Target, the probable endolytic peptidoglycan transglycosylase RlpA from Chitinophaga: MLTGKAGREHTGDEVTVVVPEKKKETGARGVASYYADKFNGRLTANGEVFSNSKMTAAHNTLPLGTYVKVTNLRNGHSVIVRITDRLHRENTRIIDLTKAAARKLGFLTRGLTRVRVETI

Starting design, a 75-residue minibinder: QDSKYYRLVFIEYDEEDGQYMAKFQRKEDGEYWPALFKVDNGKVKIQDAFNMLGKESPVDDKELIDFLYEQYKKQ

Here is the predicted structure of the unmutated complex.
Amino acid sequence: MLTGKAGREHTGDEVTVVVPEKKKETGARGVASYYADKFNGRLTANGEVFSNSKMTAAHNTLPLGTYVKVTNLRNGHSVIVRITDRLHRENTRIIDLTKAAARKLGFLTRGLTRVRVETI
Amino acid sequence: QDSKYYRLVFIEYDEEDGQYMAKFQRKEDGEYWPALFKVDNGKVKIQDAFNMLGKESPVDDKELIDFLYEQYKKQ
């Protein structure tokens, strides 16, 4: 990776201009699923009322309120959801979506799919 | 693809994470369970199993572990 910096003077042994290398965080990859309907009406980690009809999700490390683009790697479809909740600590999934989001992503019947999650 | 307690809906190998992605139905109550599991040294290790209705995960259920192993062997 190439980097750079500011600073040019004269012909001495000057440090090359180092441009900070941009680390492309194109998104973490993992398995997604979605909430059961019994969670409708419960409070999420950020204090909102959960509804499977909204475009929201649970994630363990992203700040609550963060918007993410979730891409279903099986079919290439994408949605934008807002992180409002945390996953149960024992699961290994990267994200749990509302049913509305899973339907738009095309995996509602299958129940799980591999996704890419990117902050926007 | 059945046992006394479970019916397989699908099973698929996830090469990227080295695990099986599966969905099964529990015959006792008809509930569907997506699951992630690995097979290591002939033993099933359930990474995750979750219920669409939010019931308790059966990750330590010997009948489920045996069922998943039999499905794995058929792959």
């Amino acid at each position: 990776m190439l980097t750079g910096k500011a600073g040019r003077e004269h012909t001495g042994d000057e440090v090359t201009v180092v441009v900070p290398e941009k680390k492309k965080e194109t998104g973490a990859r993992g398995v997604a699923s979605y909430y059961a309907d019994k969670f409708n009406g419960r409070l999420t980690a950020n204090g909102e009322v959960f509804s499977n009809s909204k475009m929201t999700a649970a994630h363990n490390t992203l700040p609550l309120g963060t918007y993410v683009k979730v891409t279903n790697l099986r079919n290439g479809h994408s949605v934008i959801v807002r992180i409002t909740d945390r996953l149960h600590r024992e699961n290994t999934r990267i994200i749990d979506l509302t049913k509305a989001a899973a339907r738009k992503l095309g995996f509602l019947t299958r129940g799980l799919t591999r996704v890419r999650v990117e902050t926007i | 693809q059945d046992s006394k307690y479970y019916r397989l809906v699908f099973i698929e190998y996830d090469e990227e994470d080295g695990q099986y992605m599966a969905k099964f139905q529990r015959k006792e109550d008809g509930e569907y369970w997506p699951a992630l599991f690995k097979v290591d040294n002939g033993k099933v290790k359930i990474q995750d199993a979750f219920n669409m209705l939010g019931k308790e995960s059966p990750v330590d259920d010997k009948e489920l572990i045996d069922f998943l192993y039999e499905q794995y062997k058929k792959q």

The site on RlpA comprised strand residues, including Arg29, Val31, Ser33, Tyr34, Leu112 and Arg114, neighboring loop residues such as Arg74, Thr92, Arg93, Arg110 and Gly111, and a few helical ones such as Lys38. The binder faced it with four strands and adjoining loops. Each step made a replacement in the binder and was compared with the parent, the best design up to that point. All structures and outcomes here came from computation, and none was measured in an experiment.

## Step 1: Glu16 to glutamine

With p.Glu16Gln, predicted affinity decreased. In the parent, this loop glutamate formed salt bridges with the target's Arg29 and Arg114 and rested against the latter. The variant could not be placed reliably on the target, so its contacts were unknown. Glutamine has nearly the same shape but no charge, which suggested that the charge mattered. The replacement was dropped.

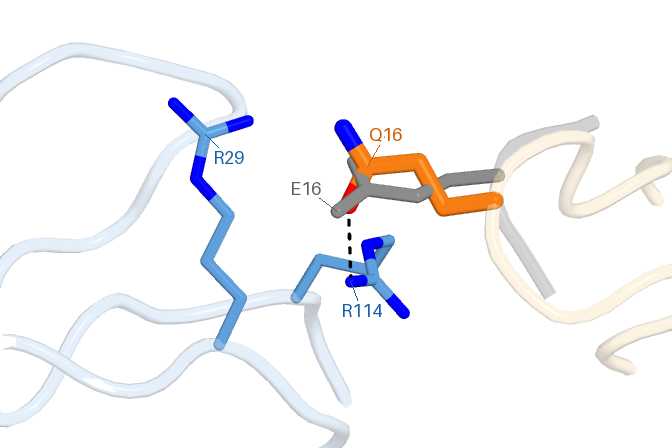
Close-up of p.Glu16Gln near Arg29 and Arg114, with the old side chain in gray, the new one in orange and target residues in blue. Here and below, any dashes link polar atoms that lie close in one sampled model; the text goes by what most predictions agree on, which may be fewer bonds.

## Step 2: Phe10 to aspartate

The p.Phe10Asp variant underperformed in silico and was set aside. Phe10, on the first strand, had lain against the target's Arg110 and Leu112. No dependable model of the new complex emerged. Although aspartate can pair with arginine, it probably could not replace a broad ring covering leucine and the hydrocarbon stem of arginine.

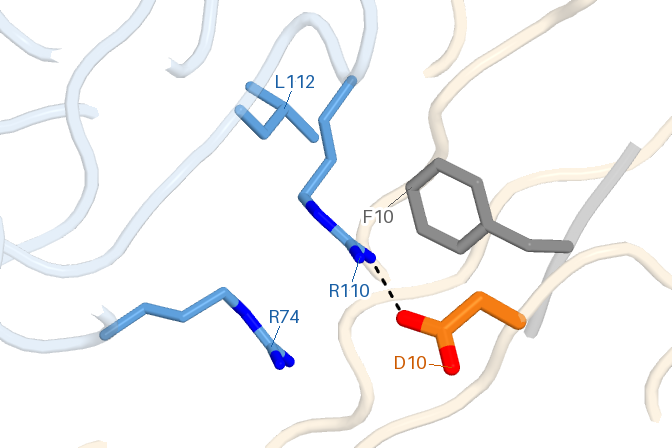
The p.Phe10Asp replacement with the target's Arg74, Arg110 and Leu112.

## Step 3: Pro34 to valine

The replacement p.Pro34Val was predicted to be harmful and was not kept. Pro34, in the third strand, had nestled against the target's Gly111 and Leu112; with valine, the binding arrangement became uncertain. Both residues are small and nonpolar, so proline's compact ring or its restraint on the backbone may have been what counted.

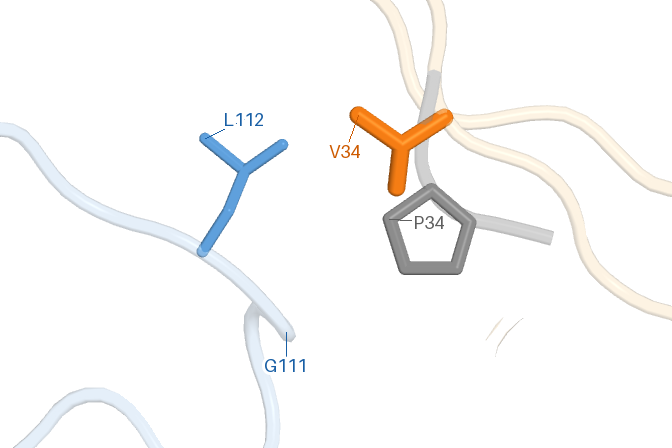
The p.Pro34Val replacement beside the target's Gly111 and Leu112.

## Step 4: Met21 to glutamate

Predicted affinity decreased sharply with p.Met21Glu, and the parent stood. Met21 reached from the second strand to the target's Leu112. The variant yielded no trustworthy placement, but a carboxylate against leucine would lose water without gaining a partner there, a plausible cost even with arginines nearby.

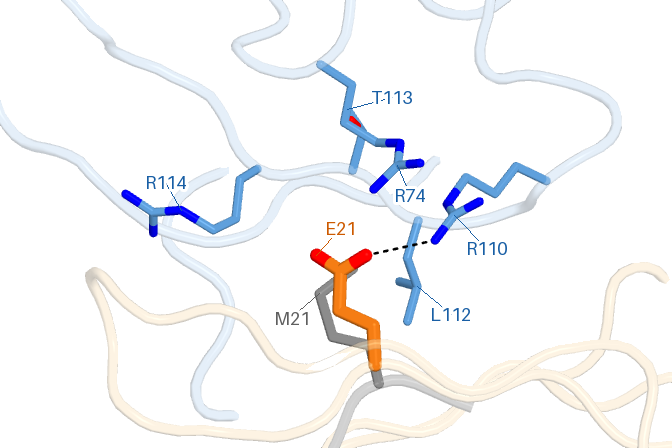
The p.Met21Glu replacement among the target's Arg74, Arg110, Leu112 and Arg114.

## Step 5: Asp48 to glutamine

In silico, p.Asp48Gln underperformed by a wide margin and was discarded. From the fourth strand, Asp48 had touched the target's Asn91, hydrogen-bonded to the backbone of Thr92 and formed a salt bridge with Arg93. The new complex was too uncertain to read. Glutamine is both longer and neutral, and this step alone could not separate those effects.

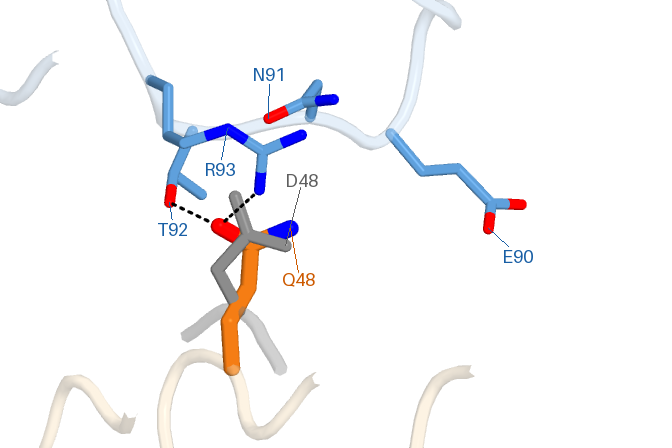
The p.Asp48Gln replacement near the target's Asn91, Thr92 and Arg93.

## Step 6: Asp48 to glutamate

At the same position, p.Asp48Glu was predicted to be harmless. Glutamate kept the salt bridge to the target's Arg93, hydrogen-bonded to Thr92 and leaned on both, while the binder's Met21 gained contact with the target's Arg114. Since glutamate is as long as glutamine, the previous loss was probably due to the missing charge. With no gain to show, the parent kept aspartate.

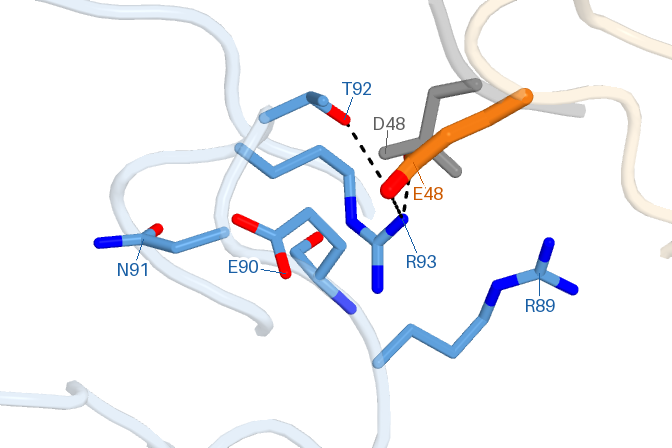
The p.Asp48Glu replacement alongside the target's Asn91, Thr92 and Arg93.

## Step 7: Asp17 to valine

Predicted affinity decreased after p.Asp17Val, which was not carried forward. The loop aspartate had formed a salt bridge with the target's Arg114, as had the binder's Asp14 and Glu16. The valine variant had no well-defined position on the target. Valine cannot pair with arginine, and the remaining acids apparently did not compensate.

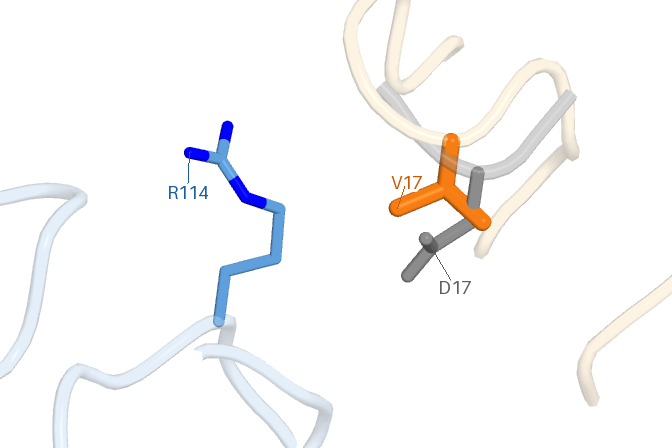
The p.Asp17Val replacement next to the target's Arg114.

## Step 8: Leu53 to alanine

Trimming a loop residue with p.Leu53Ala left predicted affinity essentially unchanged. Leucine had only grazed the target's Ala36 and Lys38, and alanine still grazed Lys38. The larger side chain seemed to contribute little at this edge of the interface. The parent was retained.

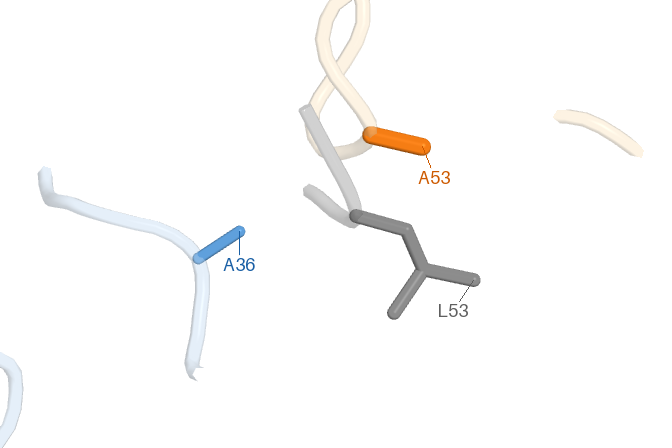
The p.Leu53Ala replacement near the target's Ala36.

## Step 9: Met21 to phenylalanine

The replacement p.Met21Phe was predicted to be very harmful and was rejected. Phenylalanine is nonpolar enough to suit the target's Leu112, which methionine had contacted, yet no credible complex was obtained. Taken with the glutamate result, this suggested that the position needed a side chain that was both nonpolar and slender or flexible.

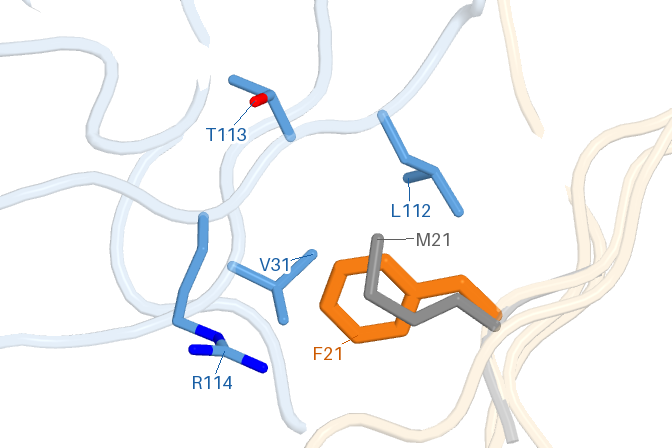
The p.Met21Phe replacement with the target's Val31, Leu112 and Arg114.

## Step 10: Ala22 to phenylalanine

In silico, p.Ala22Phe performed about as well as the parent, which stayed in place. Either residue at this second-strand position made only marginal contact with the target's Leu112. The binder's Met21 gained contact with the target's Arg114, while its Asp48 lost the contact with Asn91 and the hydrogen bond to the Thr92 backbone. The ring was tolerated but added no real interface of its own.

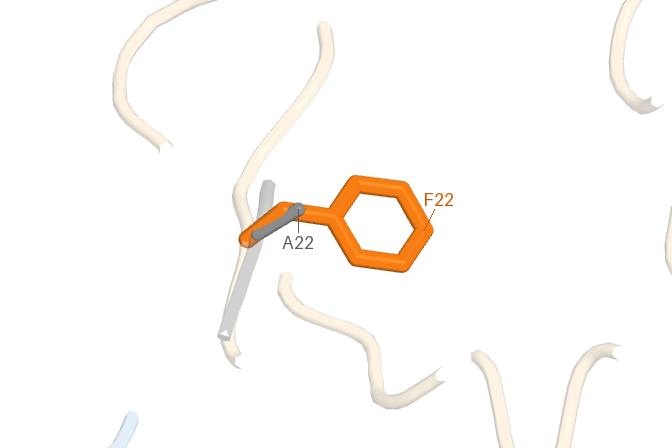
The p.Ala22Phe replacement, with no target residue close enough to be drawn.

## Step 11: Glu16 to asparagine

The p.Glu16Asn variant underperformed in silico and was dropped. Like glutamine, asparagine could not form the salt bridges that glutamate made with the target's Arg29 and Arg114, and again the complex could not be modelled with confidence. Neutral amides of both lengths had now fallen short, strengthening the case for a negative charge.

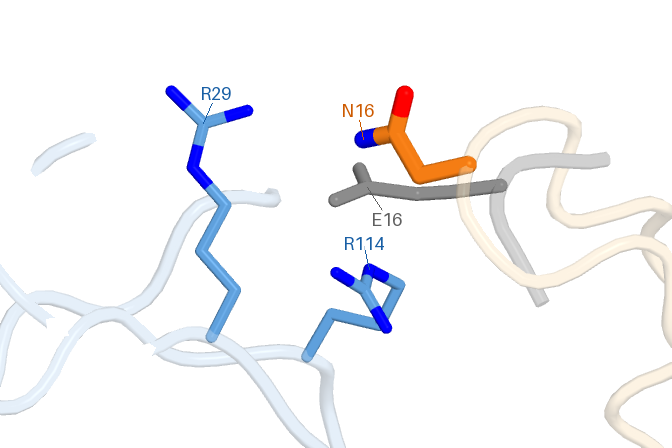
The p.Glu16Asn replacement facing the target's Arg29 and Arg114.

## Step 12: Met52 to glutamine

With p.Met52Gln, predicted affinity increased, and the variant became the parent. The loop methionine had rested on the target's Tyr34 and Gly111. Glutamine gave up Gly111 but stayed against Tyr34 and added a hydrogen bond to it, while the binder's Leu36 gained contact with the target's Leu112. An amide of similar reach may have suited this spot because it offered polar bonding as well as surface contact.

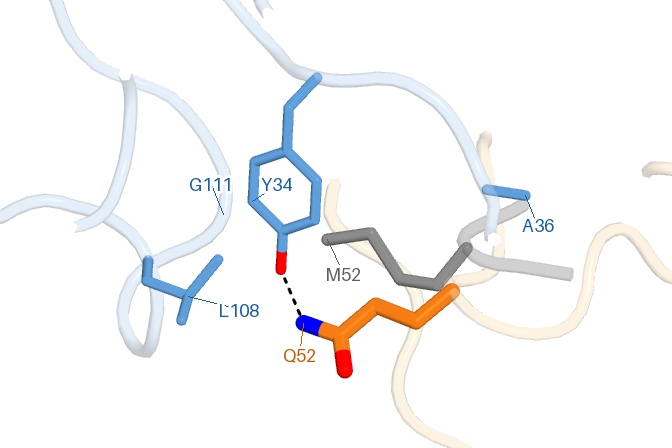
The p.Met52Gln replacement near the target's Tyr34 and Gly111.

## Step 13: Pro34 to phenylalanine

Against the new parent, p.Pro34Phe was predicted to be harmful and was not adopted. Phenylalanine contacted the target's Gly111 and Leu112, as proline had. However, the binder's Leu36 lost Leu112, and the backbone of its Gly54 lost a hydrogen bond to the target's Lys38. As with valine, the result suggested that proline's particular shape helped seat the surrounding interface.

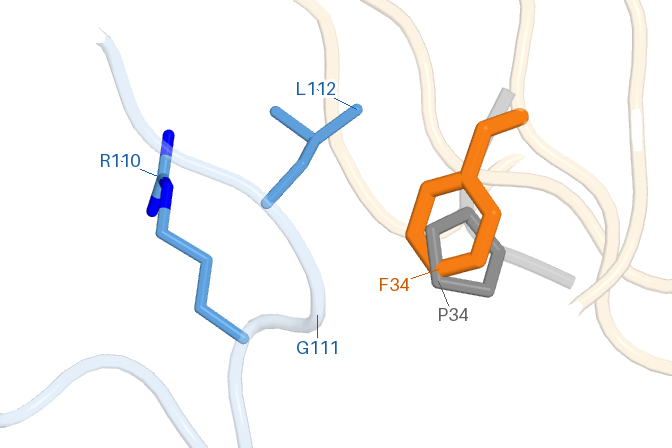
The p.Pro34Phe replacement beside the target's Arg110, Gly111 and Leu112.

## Step 14: Gln19 to tyrosine

Predicted affinity decreased with p.Gln19Tyr, so glutamine stayed. In the second strand, Gln19 had just brushed the target's Val31, whereas tyrosine brushed Thr92 instead. Neither was a substantial interaction, and the contacts did not explain the loss.

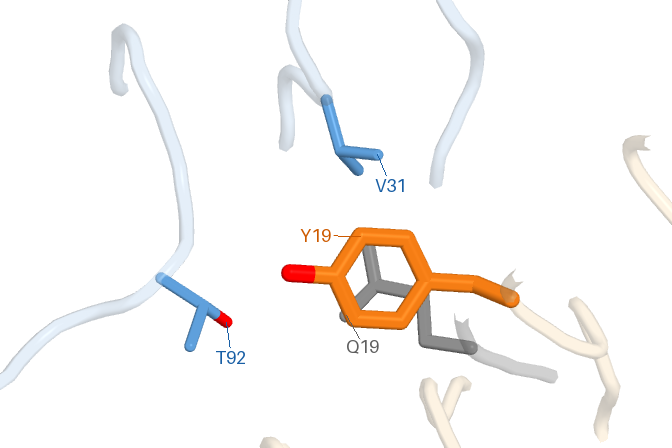
The p.Gln19Tyr replacement with the target's Val31 and Thr92.

## Step 15: Phe50 to tryptophan

The p.Phe50Trp variant outperformed the parent in silico by a wide margin and took its place, carrying Gln52 along. On the fourth strand, phenylalanine had lain across the target's Ser33, Arg93 and Leu112. Tryptophan kept those contacts and added a hydrogen bond to Ser33. Its larger ring system, which includes an NH donor, probably matched this partly polar patch better.

The binder's Leu36 and Asp48 also settled against the target's Thr92. Leu36 lost Leu112 and Gln52 lost its hydrogen bond to the target's Tyr34, so the gain did not require either interaction seen in step 12.

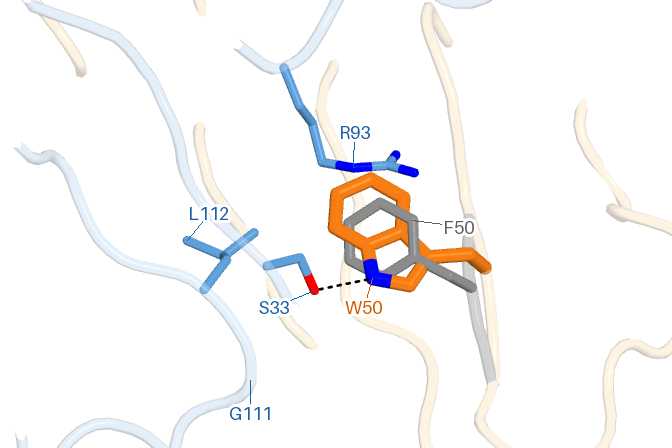
The p.Phe50Trp replacement among the target's Ser33, Arg93, Gly111 and Leu112.

## Step 16: Gln47 to asparagine

Shortening a fourth-strand side chain with p.Gln47Asn was predicted to be very harmful, and the parent was kept. Both amides merely skimmed the target's Thr92. Yet the binder's Leu36 and Asp48 lost their close contact with Thr92, and Asp48 its hydrogen bond to it. The effect seemed indirect, with Gln47 perhaps helping to position its neighbors.

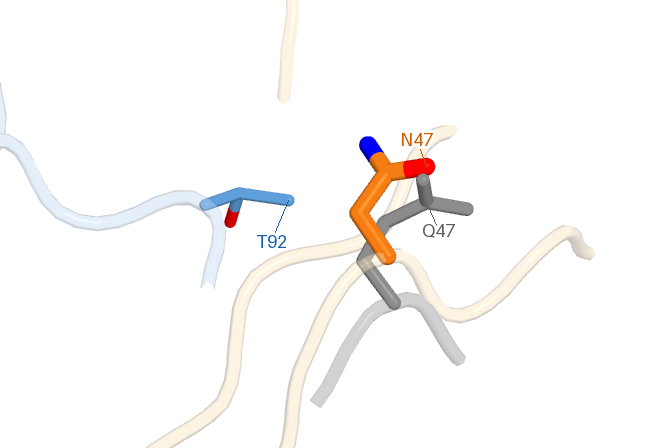
The p.Gln47Asn replacement near the target's Thr92.

## Step 17: Ala35 to isoleucine

Predicted affinity decreased steeply with p.Ala35Ile, which was discarded. At this third-strand position, alanine and isoleucine alike hardly reached the target's Leu112. The binder's Leu36 and Asp48 lost the same interactions with the target's Thr92 as in the previous step. The bulkier, branched side chain may have disturbed how the binder's own strands fitted together.

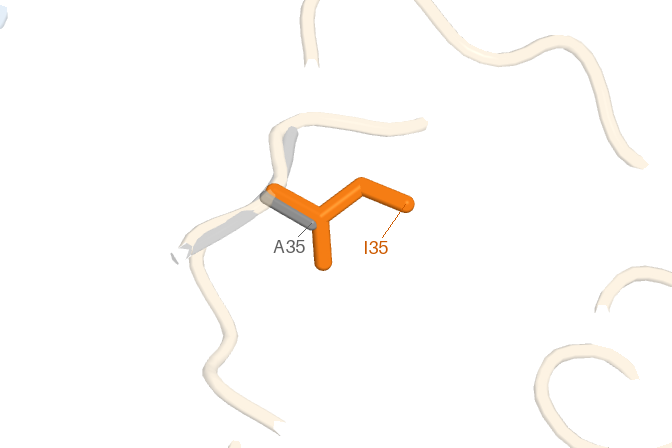
The p.Ala35Ile replacement, with no target residue near enough to be shown.

## Step 18: Leu53 to serine

The replacement p.Leu53Ser was predicted to be harmless but brought no advantage, so leucine remained. Its glancing contact with the target's Lys38 disappeared, and serine found no consistent partner. This agreed with the alanine result: neither size nor nonpolar character appeared important here.

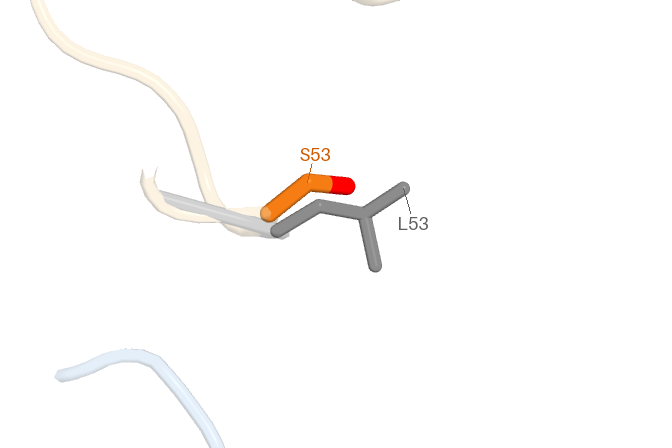
The p.Leu53Ser replacement, with no target residue within drawing range.

## Step 19: Phe10 to leucine

In silico, p.Phe10Leu greatly underperformed the parent and was rejected. Leucine still met the target's Arg110 but no longer reached Leu112, and the binder's Leu36 lost contact with the target's Thr92. Together with the aspartate result, this suggested that a ring broad enough to span Arg110 and Leu112 was needed, and that nonpolar character alone was insufficient.

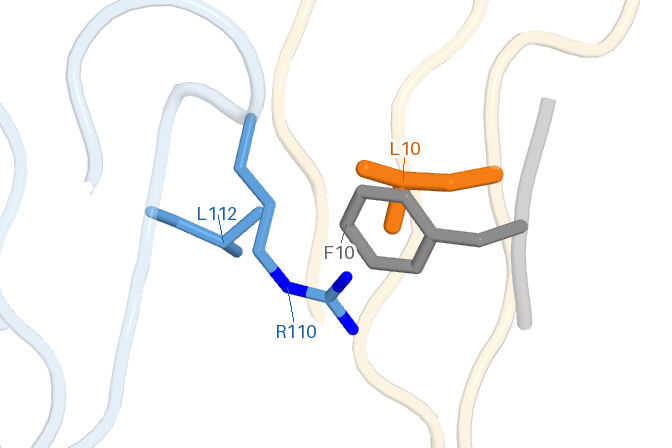
The p.Phe10Leu replacement beside the target's Arg110 and Leu112.

## The resulting design

The best design was the one from step 15, carrying p.Met52Gln and p.Phe50Trp. Its modelled interface was confident, and its predicted affinity was far higher than that of the starting design.

Final sequence: QDSKYYRLVFIEYDEEDGQYMAKFQRKEDGEYWPALFKVDNGKVKIQDAWNQLGKESPVDDKELIDFLYEQYKKQ

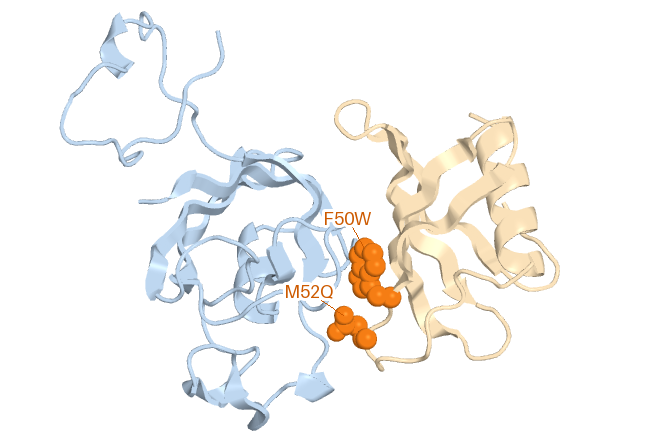
The whole final complex, with the target in pale blue, the binder in pale orange and the side chains that differ from the start as orange spheres.

## What the target asked of a binder

The predictions favored a closely fitted, nonpolar center around the target's Leu112, formed by the binder's aromatic Phe10, flexible Met21, compact Pro34 and Trp50. Tryptophan, which also hydrogen-bonded to the target's Ser33, gave the largest predicted gain. Beside the target's Tyr34, glutamine was preferred to methionine at binder position 52.

Around that center, the predictions favored acids opposite the target's arginines: the binder's Glu16 for Arg29 and Arg114, its Asp17 for Arg114, and either aspartate or glutamate at position 48 for Arg93. The binder's Glu12 and Asp14 also formed salt bridges, though neither was varied.

The changes to avoid, by these predictions, were neutralizing the tested acids, putting charge into the nonpolar center, and exchanging Phe10, Met21 or Pro34 for differently shaped nonpolar residues. Light contact did not guarantee freedom: binder position 53 accepted smaller residues and position 22 a larger one, but Gln19, Ala35 and Gln47 were better left alone. The last two seemed to support the hold of the binder's Leu36 and Asp48 on the target's Thr92.